# A helical minibinder against a Halomonas DUF1499 protein

This site on a DUF1499 domain-containing protein from an unclassified Halomonas posed a mixed chemical problem. Its loops set greasy phenylalanines and methionines among charged side chains and backbone groups, so a binder had to cover nonpolar surface without stranding polar atoms.

Target sequence: MSGGFFAGRRPTDLGVHQGRLKACPKTPNCVCSQSGDDKHHIAPLKSSRLKGAALIERIAEVLASWERTEIVTRREDYLHAECRSRMMGFTDDLECFWSEDEQVCHVRSASRLGKSDFDKNRNRVEQLRSALKTG

Starting binder: DAFLELIERNPEEFQRDFRRFIRRFLRRRLLRALNGDDDGGDDDDDDDYEMYKGYQGYQYYRYYLRQQQRQQQQ

Here is the predicted structure of the unmutated complex.
């Protein structure tokens, strides 16, 4: 299935540019660990056992087990996944980027459509953080 | 806004997918009522959230239709 209308359009400007994930827009349906304002900020991801490419690989394994979550792009230090809602197919974009300089995995989760996400993007990142604690 | 841009590009896809969603939403509610499972679990809350977002899209679609109607009349 091609995702339908409510999946929106895949943004063309995602990814890492000069060490940074795309900034969040003014709407509250975005969180990013590199954002400086409290509304959009979320802690980066860490693991006590895994760093770099190994952490990105572990994140990919966790996401592969999640319903309606598809990895679109995967590199040694970067991952982009699409997360879809059950009925209408609203799509959120989850990105993870390992920073060698900071020794953390930066994260961004943002909705393509609408203004409010009722904390869905924040909760998704926290769910991922929780899964990484056990692995 | 991204909703309006998508609607302008393909309004028939919006209409088809929104109608399909409404049918699925109502069917799920009916089946749960007929099976006696009406405790309002997590599935109902998620369905309501999606309906809320779809309704926001429908408001943009109504705006699009009003603009089309004005263009045809003028």

All structures and outcomes here were computed, and no statement about binding was tested at the bench. In each round a script edited the parent, meaning the best design so far. Edited residues belonged to the binder, and their contact partners to the target.

## The target's methionine loop and Phe5–Phe6 patch

Round 1 changed phenylalanine 14 to valine and glutamate 50 to alanine. Phe14 had rested on target Phe5 and Phe6, while Glu50 had hydrogen-bonded to Ser85 and the backbone of Arg86, Met87 and Met88. Predicted affinity was far lower. No reliable pose emerged, and either truncation could have removed an anchor.

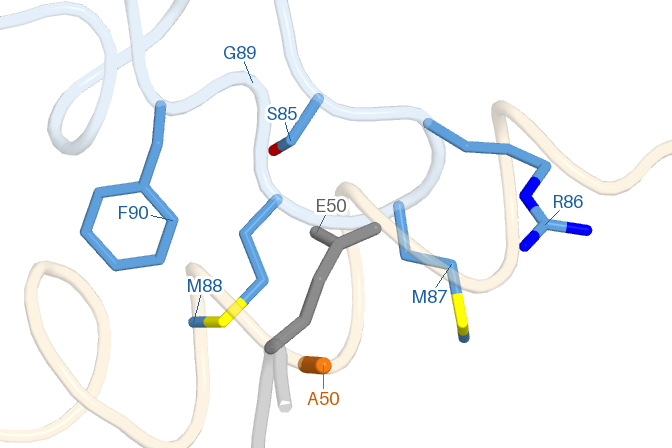
Glutamate 50 to alanine, overlaid on the parent's pose, with the old side chain gray, the new one orange and target Ser85 to Phe90 blue. Dashes in these pictures mark polar contacts in a single prediction; some don't hold up in repeat predictions, and the text doesn't count them.

Round 2 took glutamate 13 to aspartate and glutamine 56 to leucine. Glu13 had lain against target Phe5, and Gln56 had grazed Gly114. The predicted effect was negative. Both contacts persisted, but binder Asp46 lost its salt bridge to target Arg86, suggesting an indirect cost.

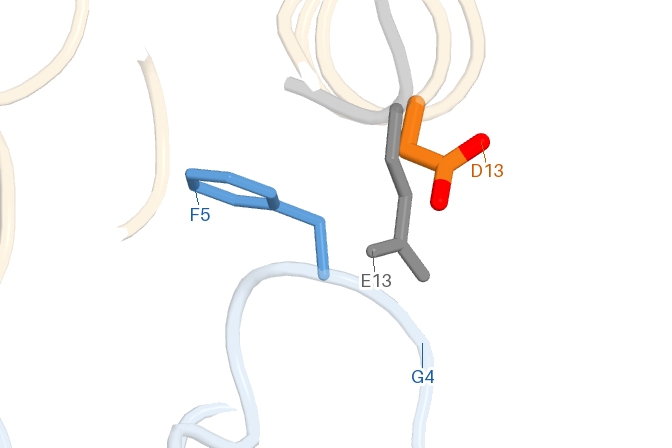
Glutamate 13 to aspartate, beside target Gly4 and Phe5.

Round 3 combined arginine 20 to valine, tyrosine 49 to glutamate and glutamate 50 to isoleucine. Arg20 had no stable partner, Tyr49 had covered target Asp117, Phe118 and Lys120, and Glu50 had held the methionine loop. Predicted affinity came out far lower, with no dependable placement. Isoleucine's inability to form side-chain hydrogen bonds was one plausible cause.

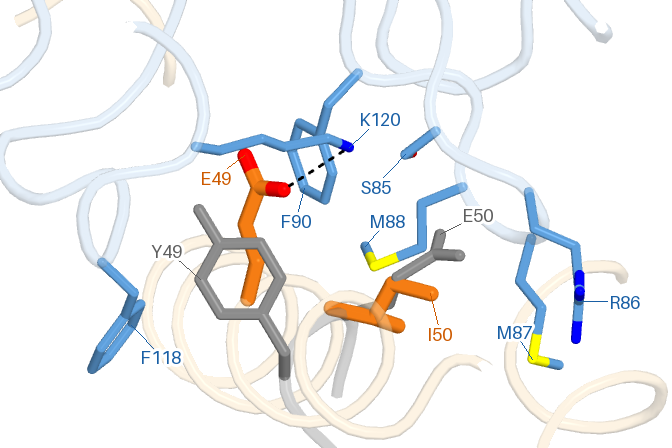
Glutamate 50 to isoleucine and tyrosine 49 to glutamate, with target Ser85 to Met88, Phe118 and Lys120.

In round 4 the edits were glutamate 13 to arginine, glutamate 50 to methionine and tyrosine 60 to phenylalanine. The old residues had met target Phe5, the methionine loop and, faintly, Lys115. Predicted affinity was lower. Arg13 and Phe60 kept their positions' contacts, while Met50 lay against target Ser85, Met87 and Phe90, packing that probably could not replace the hydrogen bonds.

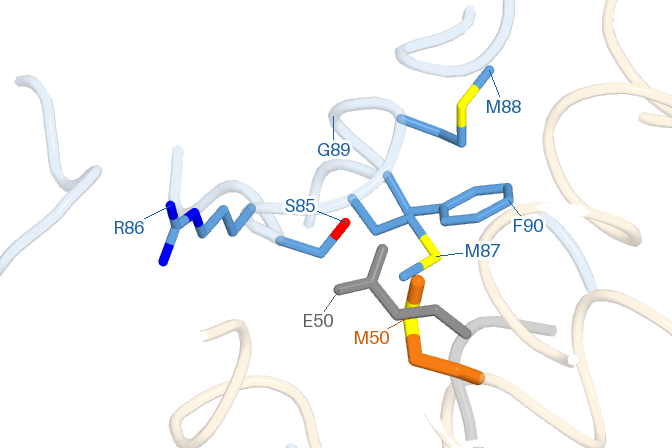
Glutamate 50 to methionine, against target Ser85 to Phe90.

Round 5 changed phenylalanine 14 to methionine, arginine 20 to isoleucine and phenylalanine 21 to leucine. Phe14 had touched target Phe5 and Phe6, Arg20 nothing consistently, and Phe21 Met87 and Met88. The predicted effect was strongly negative. The binder's position became uncertain, perhaps because flexible or branched chains substituted poorly for flat rings.

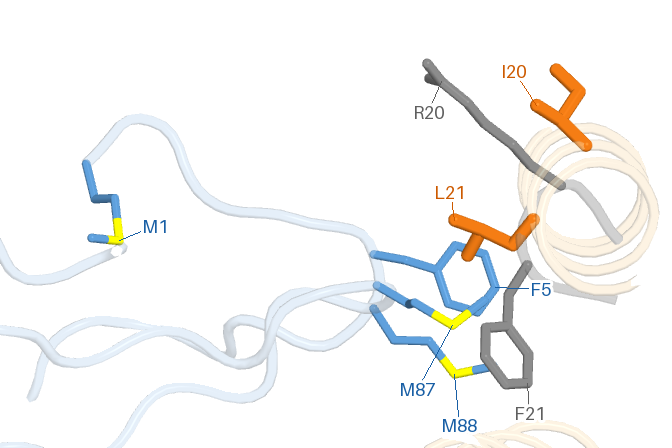
Phenylalanine 21 to leucine and arginine 20 to isoleucine, with target Met1, Phe5, Met87 and Met88.

## The contact faces of binder helices 2 and 3

Round 6 took aspartate 17 to glycine and arginine 24 to glutamate. Asp17 had hydrogen-bonded to the backbone of target Phe5, and Arg24 to that of Met87. Predicted affinity was higher, and both edits were carried forward. Both bonds disappeared, with Gly17 just brushing target Phe6 and Glu24 still against Met87. Removing a carboxylate from the aromatic patch, or positive charge near target Arg86, may have helped.

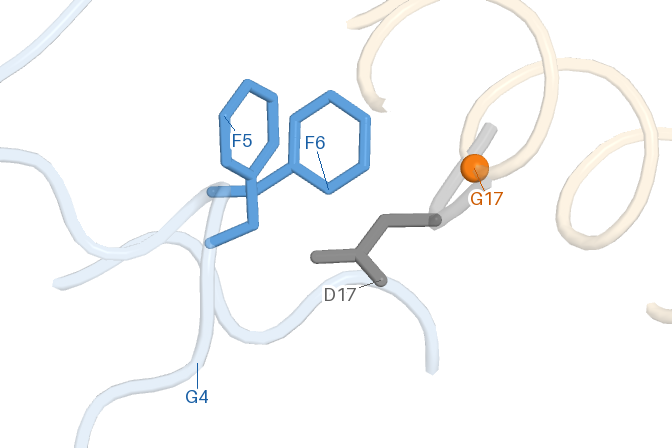
Aspartate 17 to glycine, beside target Gly4, Phe5 and Phe6.

Round 7 paired tyrosine 49 to leucine with lysine 53 to arginine. Tyr49 had covered target Asp117, Phe118 and Lys120; Lys53 had touched Phe90, paired with Asp92 and hydrogen-bonded to the Leu113 backbone. The predicted effect was positive, making this the parent. The new residues kept those contacts except the backbone bond, and binder Glu50 gained packing against target Met88. Arginine's flat, charged tip may have suited a spot between a ring and a carboxylate, though neither edit was isolated.

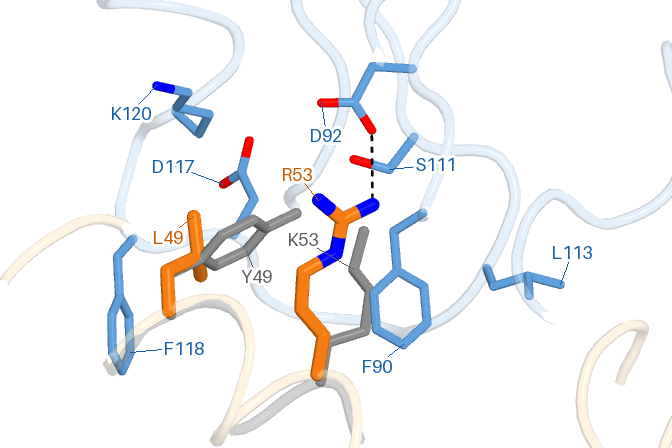
Lysine 53 to arginine and tyrosine 49 to leucine, with target Phe90, Asp92, Phe118 and Lys120.

Round 8 changed phenylalanine 14 to leucine and aspartate 43 to isoleucine. Phe14 had sat on target Phe5 and Phe6, and Asp43 had formed a salt bridge with Arg86. Predicted affinity was much lower. No trustworthy pose remained, possibly reflecting the loss of the ring, the charge pair or both.

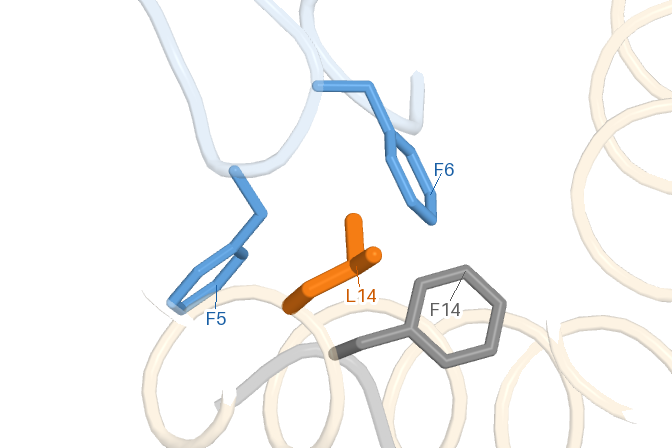
Phenylalanine 14 to leucine, with target Phe5 and Phe6.

In round 9 the edits were glutamate 24 to valine, beside target Met87, and glutamate 50 to glutamine, at the methionine loop. The predicted effect was large and negative. Val24 still touched Met87, and Gln50 kept most contacts but lost the Arg86 backbone bond. Binder Asp46 also lost its bridge to target Lys120. The loop's backbone amides probably preferred a charged acceptor to a neutral one.

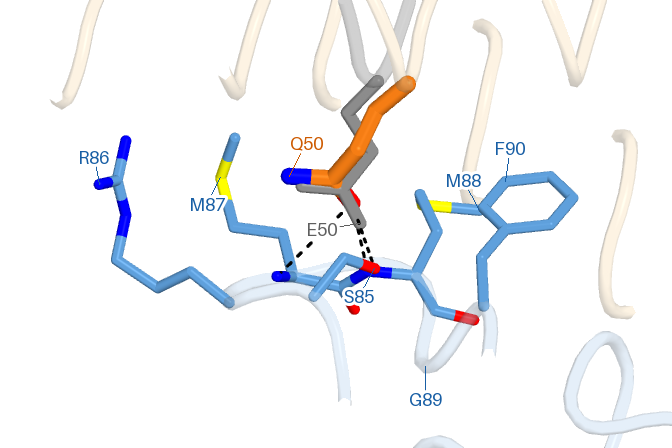
Glutamate 50 to glutamine, against target Ser85 to Phe90.

Round 10 combined tyrosine 52 to glycine, glycine 54 to alanine and glutamine 71 to glycine. Tyr52 had leaned on target Ser116 and Phe118, Gly54 had scarcely reached Met88 and Phe90, and Gln71 had no regular partner. Predicted affinity was higher, and all three edits entered the parent. Ala54 nestled against Met88 and Phe90, plausibly filling a small gap. Gly52 only skimmed Phe118, perhaps making room for binder Arg53, which now reached target Asp117 and Phe118.

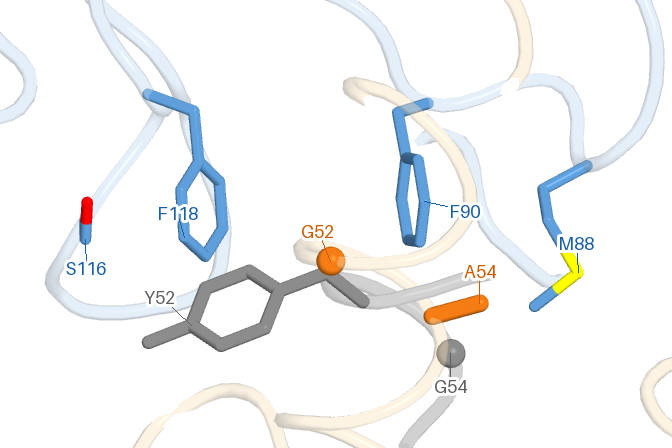
Glycine 54 to alanine and tyrosine 52 to glycine, with target Met88, Phe90, Ser116 and Phe118.

## The target's Lys115–Lys120 stretch

Round 11 changed glutamate 13 to proline, phenylalanine 14 to arginine and glutamine 56 to leucine. The first two had contacted the target's Phe5–Phe6 patch, and Gln56 by now hydrogen-bonded to the Lys115 and Ser116 backbone. Predicted affinity was far lower, and the complex could not be modelled reliably. Proline in a helix, charge in the aromatic patch and lost hydrogen bonds were all possible causes.

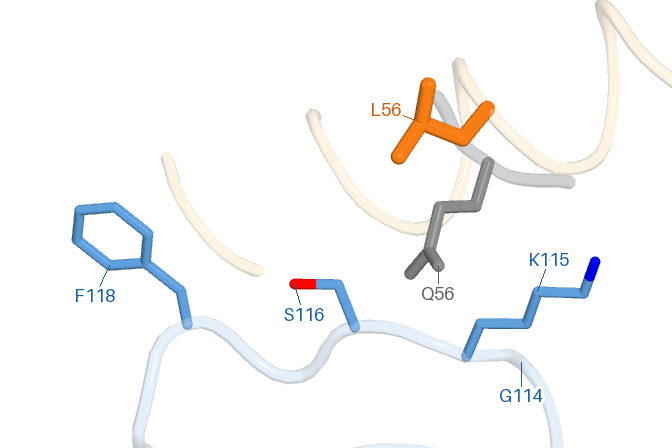
Glutamine 56 to leucine, near target Gly114, Lys115, Ser116 and Phe118.

Round 12 took aspartate 46 to glutamate and glutamine 56 to aspartate. Asp46 had paired with target Lys120, and Gln56 had held the Lys115 and Ser116 backbone. The predicted effect was negative. These polar links survived, but the shorter Asp56 no longer packed against Ser116, and binder Ala54 left target Phe90, suggesting a looser fit.

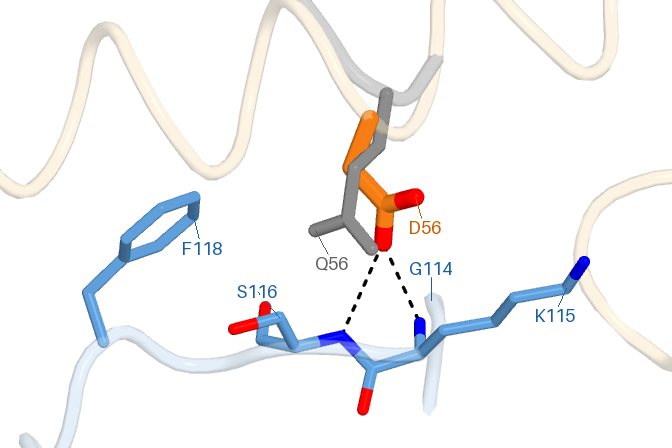
Glutamine 56 to aspartate, near target Gly114, Lys115, Ser116 and Phe118.

Round 13 paired glutamate 13 to arginine with leucine 49 to isoleucine. Glu13 had touched target Phe5, and Leu49 both Phe118 and Lys120. Predicted affinity was essentially unchanged, so the parent stayed. Arg13 kept Phe5 and Ile49 kept only Phe118, hinting that packing against Lys120 was dispensable.

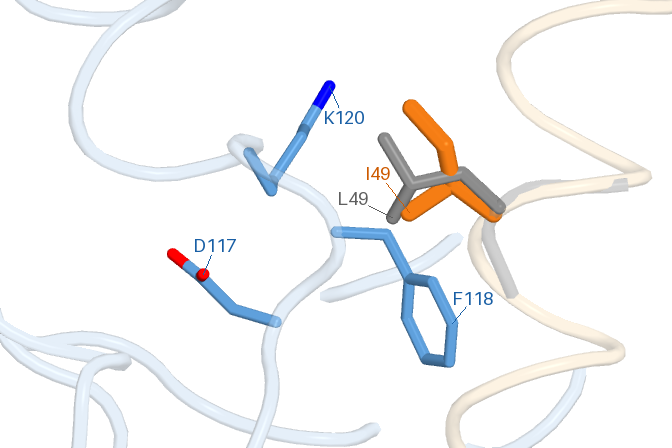
Leucine 49 to isoleucine, with target Asp117, Phe118 and Lys120.

Round 14 changed alanine 2 to proline, at the fringe of target Arg112 and Leu113, and again leucine 49 to isoleucine, over Phe118 and Lys120. The predicted effect was about neutral, and neither edit was kept. Pro2 remained peripheral and Ile49 again held Phe118 alone, which apparently sufficed.

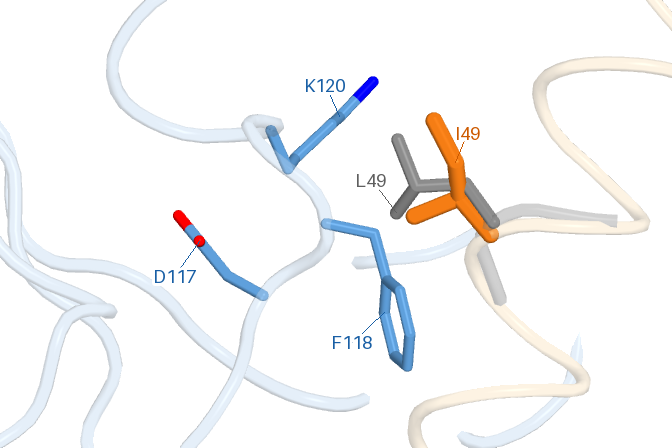
Leucine 49 to isoleucine, beside target Asp117, Phe118 and Lys120.

## Around target Met87 and Phe118

Round 15 combined phenylalanine 21 to isoleucine, arginine 28 to tyrosine and glutamate 50 to phenylalanine. Phe21 had covered target Met87 and Met88, Arg28 had lain along Arg86 and Met87, and Glu50 had bonded to the same loop. Predicted affinity was much lower, with no credible pose. A bulky ring at position 50 probably left the loop's backbone unsatisfied, though the other edits may have contributed.

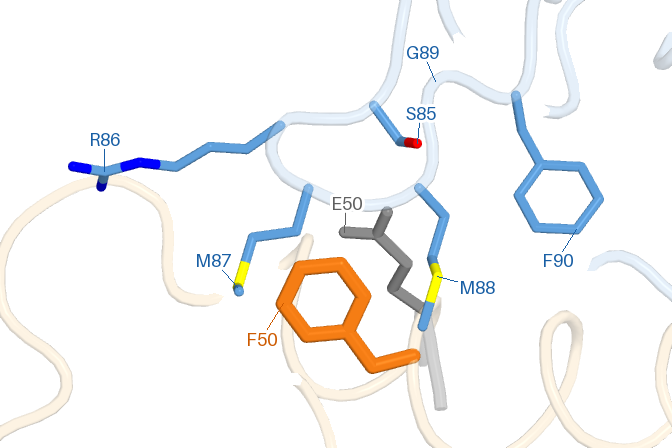
Glutamate 50 to phenylalanine, with target Ser85 to Phe90.

Round 16 took phenylalanine 21 to tyrosine and tyrosine 60 to aspartate. Phe21 had rested on target Met87 and Met88, and Tyr60 had grazed Lys115. The predicted effect was negative. Tyr21 kept both methionines, while Asp60 found no lasting partner. A hydroxyl in nonpolar surroundings may have been costly, but the contacts did not settle it.

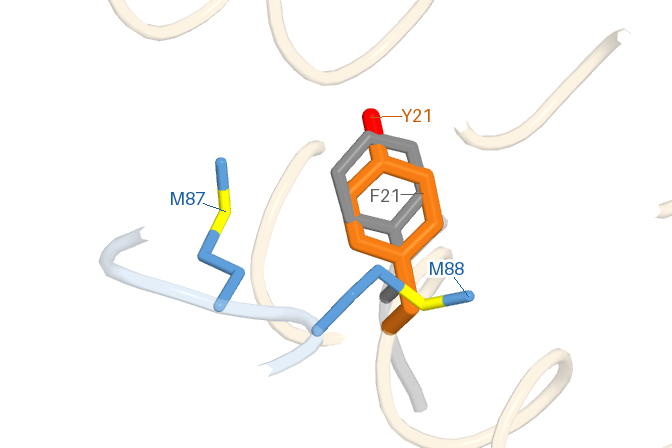
Phenylalanine 21 to tyrosine, against target Met87 and Met88.

In round 17 the edits were glutamate 13 to arginine, aspartate 46 to glutamate and glutamine 56 to aspartate. Their respective partners had been target Phe5, Lys120 and the Lys115–Ser116 backbone. Predicted affinity came out far lower. Arg13 stayed on Phe5, Glu46 switched to target Arg68 and Arg86, and Asp56 made no backbone bonds. Since Arg13 had seemed harmless in round 13, the larger loss than in round 12 suggested that the edits interacted.

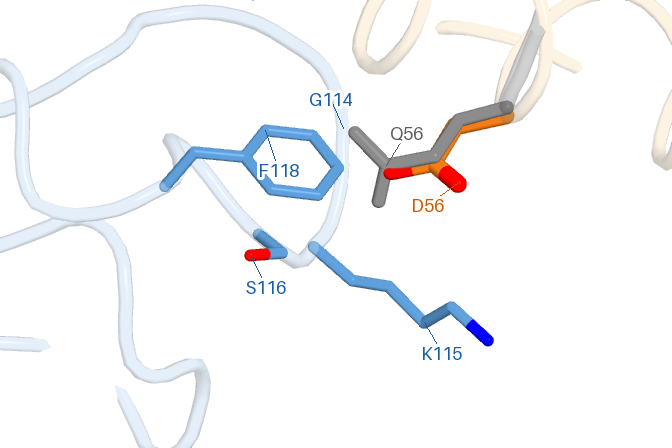
Glutamine 56 to aspartate, beside target Gly114, Lys115, Ser116 and Phe118.

Round 18 changed glutamate 5 to tryptophan and glycine 52 to tyrosine. Binder Glu5 had no consistent contact, and Gly52 had skimmed target Phe118. Predicted affinity was lower. Trp5 found no partner, while Tyr52 regained Ser116 and Phe118. Binder Phe25 and Asp47 both left target Met87, so the added bulk may have shifted the binder.

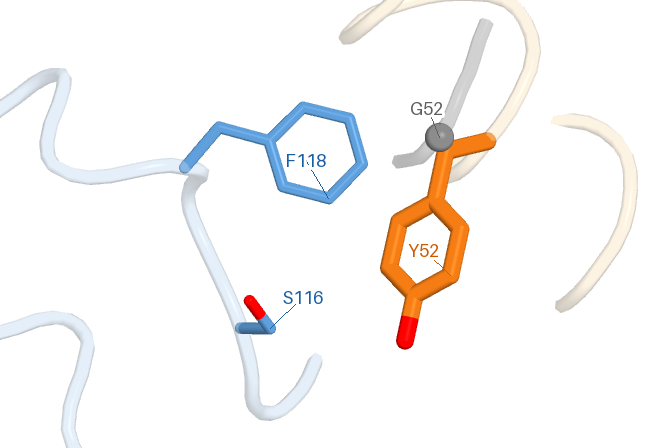
Glycine 52 to tyrosine, with target Ser116 and Phe118.

## The whole interface

The best design came from round 10 and carried the edits of rounds 6, 7 and 10. Its interface was confidently modelled, and its predicted affinity was far higher than the starting binder's.

Final binder: DAFLELIERNPEEFQRGFRRFIREFLRRRLLRALNGDDDGGDDDDDDDLEMGRAYQGYQYYRYYLRQQQRGQQQ

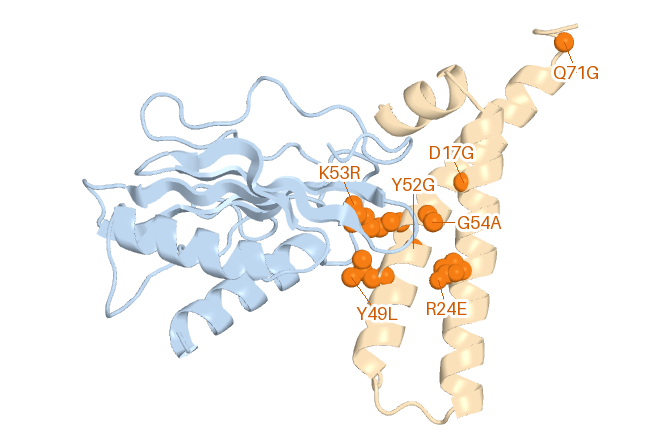
The final complex, with the target pale blue, the binder pale orange and side chains that differ from the start as orange spheres.

The predictions favored glutamate at binder position 50, hydrogen-bonded to target Ser85 and the Arg86–Met88 backbone. They also favored binder Phe14 against target Phe5 and Phe6, and Phe21 against Met87 and Met88. Every variant replacing one of these three fared worse, although always alongside other edits. Binder Phe3 and Leu6 added nonpolar cover around target Leu113 but were never varied.

Along helix 3, the preferred pattern was leucine or isoleucine at 49 over target Phe118, arginine at 53 by Phe90 and Asp92, and small residues at 52 and 54. Binder Asp46 paired with target Lys120, and binder Gln56 with the Lys115–Ser116 backbone. The predictions argued against removing the charge at 50, trading away either phenylalanine or restoring bulk at 52, even when the new side chain gained contacts of its own.